Client: The target is human ankyrin repeat domain-containing protein 49: MEKEKGNDDGIPDQENSLDFSEHFNQLELLETHGHLIPTGTQSLWVGNSDEDEEQDDKNEEWYRLQEKKMEKDPSRLLLWAAEKNRLTTVRRLLSEKATHVNTRDEDEYTPLHRAAYSGHLDIVQELIAQGADVHAVTVDGWTPLHSACKWNNTRVASFLLQHDADINAQTKGLLTPLHLAAGNRDSKDTLELLLMNRYVKPGLKNNLEETAFDIARRTSIYHYLFEIVEGCTNSSPQS

The starting design is a 64-residue minibinder: MSKEELRKLLLSIRMSYFRKMARVAKLISEGKGGEEAVKELKELKEENKKVEDRVVEKIEELEQ

Predicted complex (target, then binder):
Amino acid sequence: MEKEKGNDDGIPDQENSLDFSEHFNQLELLETHGHLIPTGTQSLWVGNSDEDEEQDDKNEEWYRLQEKKMEKDPSRLLLWAAEKNRLTTVRRLLSEKATHVNTRDEDEYTPLHRAAYSGHLDIVQELIAQGADVHAVTVDGWTPLHSACKWNNTRVASFLLQHDADINAQTKGLLTPLHLAAGNRDSKDTLELLLMNRYVKPGLKNNLEETAFDIARRTSIYHYLFEIVEGCTNSSPQS
Amino acid sequence: MSKEELRKLLLSIRMSYFRKMARVAKLISEGKGGEEAVKELKELKEENKKVEDRVVEKIEELEQ
């Protein structure tokens, strides 16, 4: 039934928790809690790594052939390379200025959208470093954050949030990233990421007048996470 | 601490409290832990808010 595995690491008891209740001191914070400060540009969400490392080797010749076939259409190649985790090709195309980092396909997906729904954090990092528009929307109003959250690409979602993604952005169907995470049965990590964010608005409703909690109650065993945030469980009166 | 370091500390503190609160909330949803689990969740929410508010105050002092 349950079990309590892998989710429970590093749990201080409440007596051993951080205690700022009586004293606050900047030096004391550094001395007692400085180890909690993440370093570098990595995602603040430290969950399991999700590399897609192993299959590429057996298909490398196929990927090189595809890249050669698309070389005369660098915008198409950039979109494809971002989706297929071809970091060297992404870097080459952008350094040569062969195409624009925000090029769009027919549905107005950018390379950042493609990397986000495919879960390729290294590509996401490179695209943002090269000026990718974190706020770009598809024809249906999806931001890259929506795409990452729909597919439970939590490290990508965390990185996008660190770079000014709007945690409460709504698609044309008024879906927030939290709605999309709530609809994915496997999205514990993405739900945790979103719900721990100070600025999430969990009460926003989609076109069906449903909050993300309404969706999670019927689709996810992780609906209990919504109890942590005040106001998350205040469903419509008729839900 | 710089403003940026305080912001990272704020997120780390929130993550630490969130993980403990999530474990307690799961017990409550499974009908376990009784009134003590409900009380613990409420106390964790209150403690987390107090700690975060103090860090935010410090960040705001540095912005002045």

Where does it sit?

Consultant: Its two helices lie across a largely hydrophobic site, including target Phe20, Leu29, Ile37, Met196 and Ile228, with the charged Glu192 and Arg198 alongside. Every structure and outcome here is a computed prediction, untested by experiment.

Client: Call the best design so far the reference. Binder Leu9 rests against target Leu29. Would L9M improve our hit?

Consultant: No, it's predicted to be a lateral change, so leucine stays. The variant's placement is too uncertain to interpret.

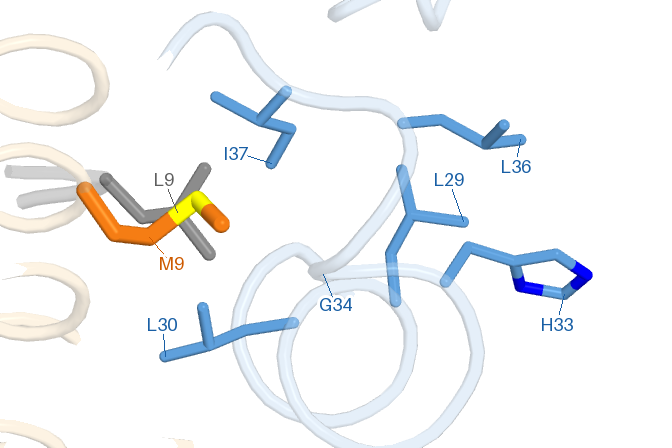
L9M, with the old side chain gray, the new one orange and target residues, including Leu29, Leu30 and Ile37, blue. These views use one predicted model apiece and draw its polar contacts as dashes; the discussion ignores those that don't recur across predictions.

Client: Binder Met21 contacts target Ile228. Rate M21Y: helps, hurts, or neutral?

Consultant: It hurts, by prediction. No reliable arrangement emerges, so crowding by the ring is only a guess.

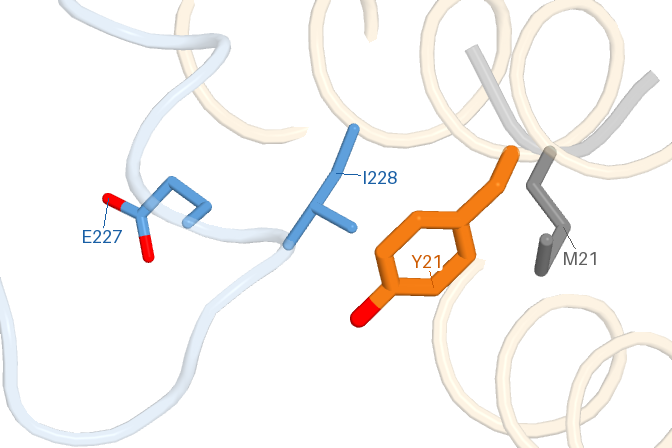
M21Y beside target Glu227 and Ile228.

Client: Binder Ser12 grazes target Leu36 and Ile37, and binder Ala25 grazes target Tyr224 and Ile228. Imagine S12F with A25V. How would affinity compare?

Consultant: Predicted affinity is comparable, so neither is kept. The binder shifts, with Phe12 against target Leu18 and Leu36, and Val25 against target Tyr224 and Ile228. Extra contact brings no clear benefit here.

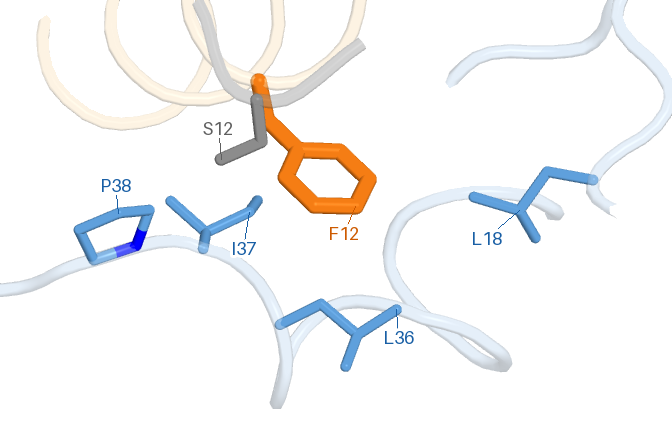
S12F with target Leu18, Leu36, Ile37 and Pro38.

Client: Binder Ala22 lightly brushes target Tyr224, Leu225 and Ile228. Would A22W be an improvement?

Consultant: No, a predicted setback. Its placement is unreliable, but tryptophan may be too large for the space.

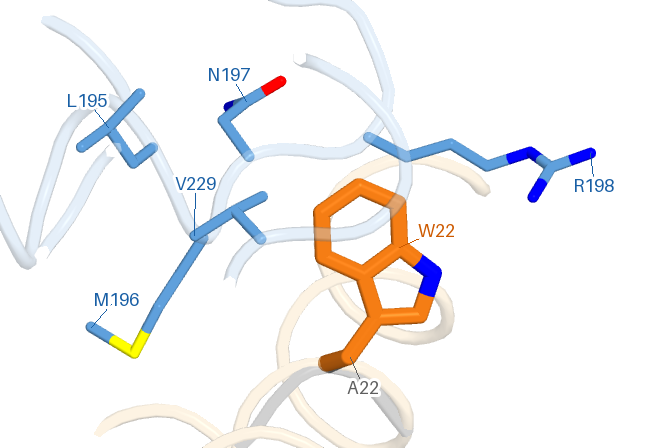
A22W near target Leu195, Met196 and Arg198, with the old binder overlaid on the new pose.

Client: Binder Glu47, on the second helix, has no lasting target contact. How does E47L rate?

Consultant: It's predicted to hurt. There are no dependable contacts to explain why.

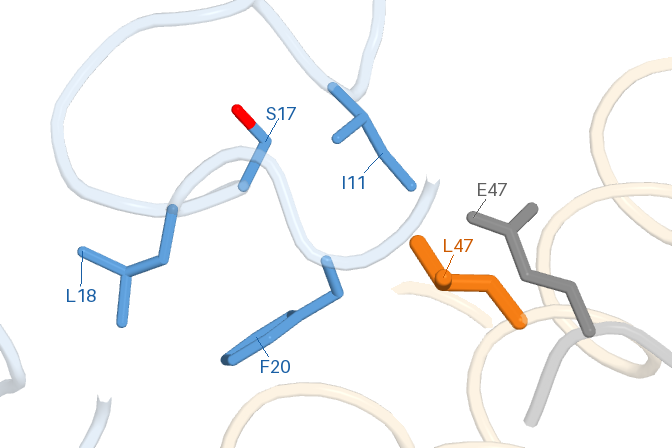
E47L with target Ile11, Ser17, Leu18 and Phe20.

Client: Binder Lys58 just reaches target Gln26. How would affinity compare with K58W?

Consultant: Expect lower affinity than the reference, which is still the starting design. The geometry is uncertain, leaving the cause open.

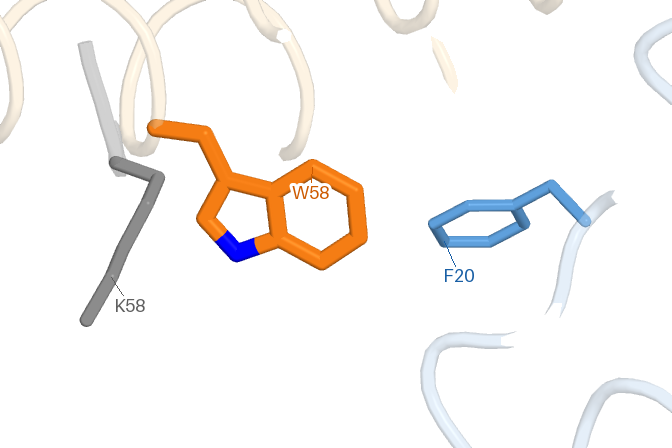
K58W near target Phe20, with the old binder overlaid on the new pose.

Client: Binder Leu11 has no consistent partner, while binder Met15 leans on target Met196. Would L11F with M15R improve our hit?

Consultant: Yes, a large predicted improvement, and this becomes the reference. The binder shifts, and Phe11 nestles among target Leu44, Trp45, Leu193 and Met196. Binder Arg15 lies along target Trp45 and Met196, forms a salt bridge with target Asp9 and hydrogen-bonds to the target's Val46 backbone. Ring burial and polar anchoring could both contribute, but this design cannot separate them.

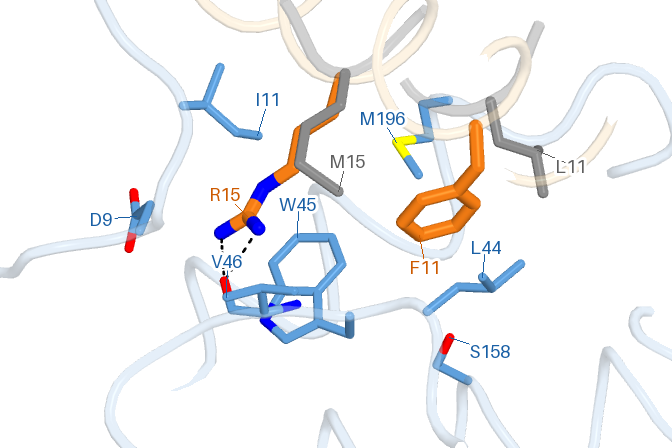
L11F and M15R among target Asp9, Leu44, Trp45, Val46 and Met196.

Client: Binder Phe11 occupies that hydrophobic cluster, and Glu47 still lacks a partner. Rate F11M with E47S.

Consultant: The pair hurts badly in the prediction. Binder Met11 retains target Leu44 and Met196 but loses Trp45 and Leu193, while binder Ser47 only skims target Phe20 and His23. The binder also shifts, losing its Lys45 hydrogen bond to target Ile228. I suspect the missing ring, though neither change is isolated.

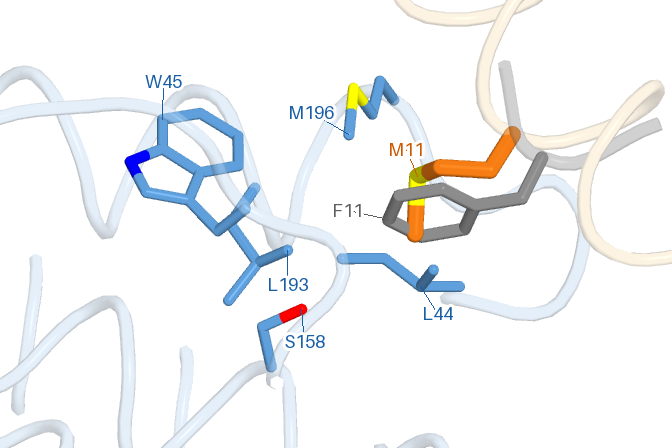
F11M with target Leu44, Trp45, Leu193 and Met196.

Client: Binder Lys20 makes no regular contact. Imagine only K20L differs from the reference. What happens to affinity?

Consultant: Modelled affinity is lower. The leucine reaches target Phe20 and His23, but the binder moves and its Lys45 again loses that backbone bond. The new contact may not repay the displacement.

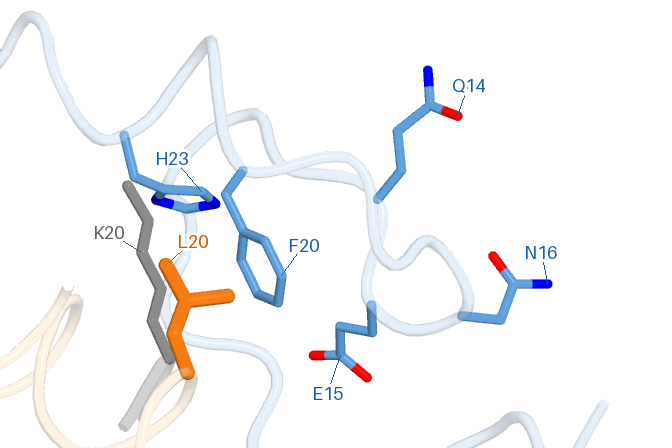
K20L near target Asn16, Phe20 and His23.

Client: Back to binder Phe11, against target Leu44, Trp45, Leu193 and Met196. Would swapping to F11W improve things?

Consultant: No, a computed setback. The binder sits differently, and tryptophan touches target Ile37 instead. The pocket probably cannot accommodate the larger ring system.

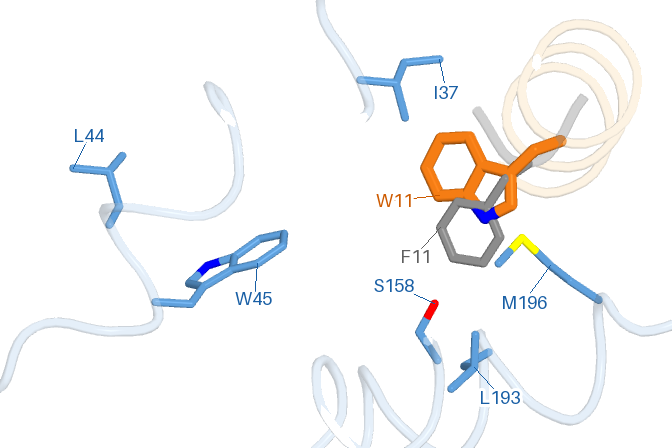
F11W with target Ile37, Leu44, Trp45, Leu193 and Met196.

Client: Binder Ser12 now rests on target Leu36. Does S12F alone help, hurt, or do nothing?

Consultant: It's predicted to help, and joins the reference. The ring still contacts target Leu36, plausibly covering more hydrophobic surface. As the binder shifts, its Arg19 forms a salt bridge with target Glu192 and its Arg14 meets target Arg198. The earlier neutral design included A25V and lacked Phe11 and Arg15, so context seems to matter.

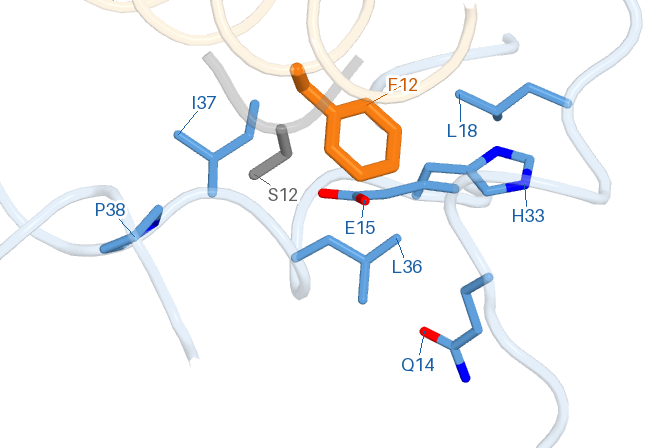
S12F near target Leu18, Leu36, Ile37 and Pro38.

Client: Binder Lys8 touches target Ile37 and hydrogen-bonds to the target's Pro38 backbone. How would K8L compare?

Consultant: Predicted affinity is lower than the reference. Leucine contacts target Leu44, but its side chain cannot donate that bond. The binder moves, also losing the bridge from its Arg19 to target Glu192. Either loss could contribute.

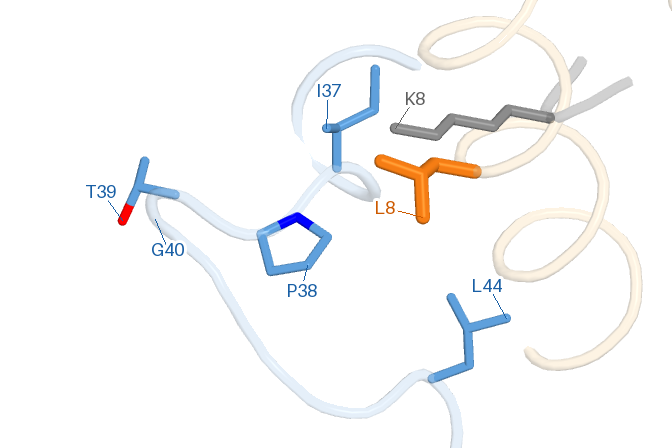
K8L beside target Ile37, Pro38 and Leu44.

Client: Binder Arg14 lies against target Arg198, also positively charged. Would R14Q improve our hit?

Consultant: Yes, a predicted improvement, and it is kept. Glutamine only brushes target Met196 and Arg198, while binder Glu52 and Asp53 gain salt bridges to that arginine. Removing a competing positive charge probably allows this pairing, although binder Lys49 now sits near Arg198 too.

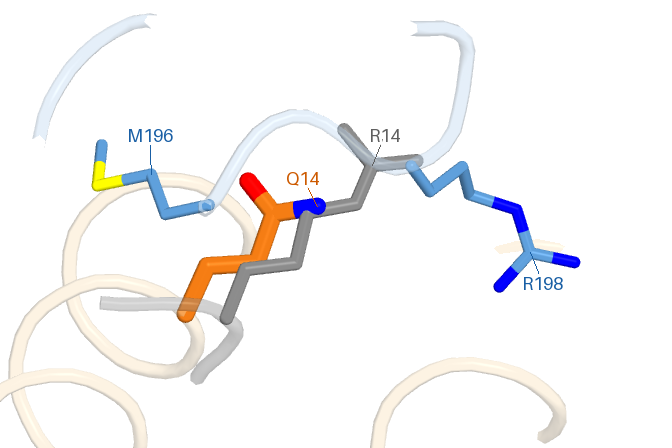
R14Q with target Met196 and Arg198.

Client: Binder Glu47 remains without a stable partner. How do you rate E47H?

Consultant: Neutral by prediction, so glutamate stays. Histidine contacts target Phe20 and hydrogen-bonds to target His23, but the binder shifts and its Phe12 loses target Ile37 and Leu44. Gains and losses may cancel.

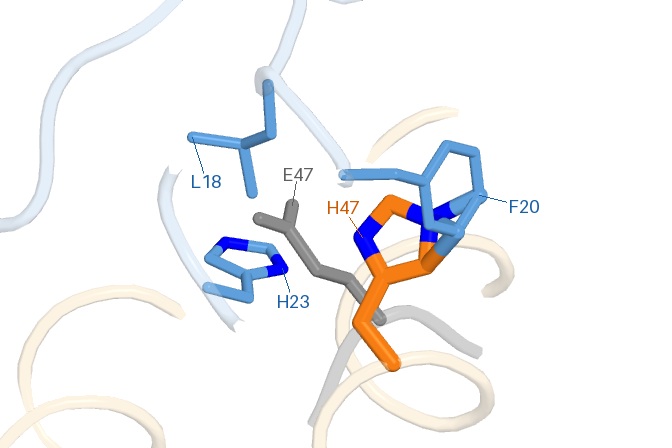
E47H with target Leu18, Phe20 and His23.

Client: Which design is best overall?

Consultant: The one carrying L11F, S12F, R14Q and M15R, predicted to be far better than the start: MSKEELRKLLFFIQRSYFRKMARVAKLISEGKGGEEAVKELKELKEENKKVEDRVVEKIEELEQ

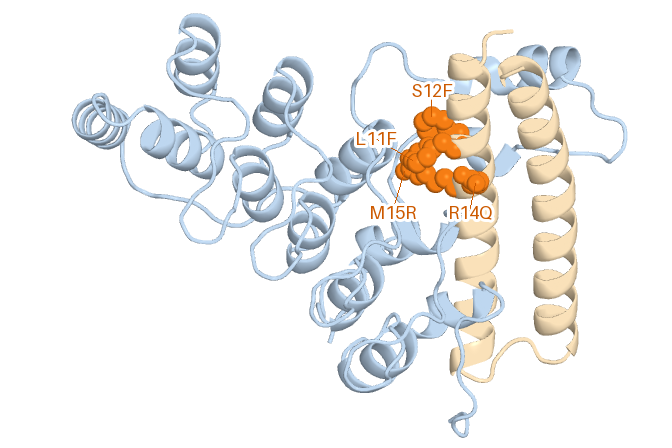
The final complex, with the target pale blue, the binder pale orange and side chains differing from the start as orange spheres.

Client: What does this target want from a binder?

Consultant: The predictions favor phenylalanine at binder position 11, against target Leu44, Trp45, Leu193 and Met196, and at 12, which ends up against target Ile37, Pro38 and Leu44. Binder Leu9, Phe18 and Met21 extend the hydrophobic face from target Leu29 to Ile228.

Around that face, they favor binder Lys8 and a neutral Gln14, leaving binder Glu52 and Asp53 to pair with target Arg198. Binder Arg15, never assessed alone, and Lys45 hydrogen-bond to the target backbone, and in the final model binder Arg19 supplies the salt bridge to target Asp9.

They disfavor tryptophan at binder positions 11, 22 and 58, tyrosine at 21, and leucine at 8, 20 and 47. Added hydrophobic bulk seems to pay only where it fits without costing more elsewhere.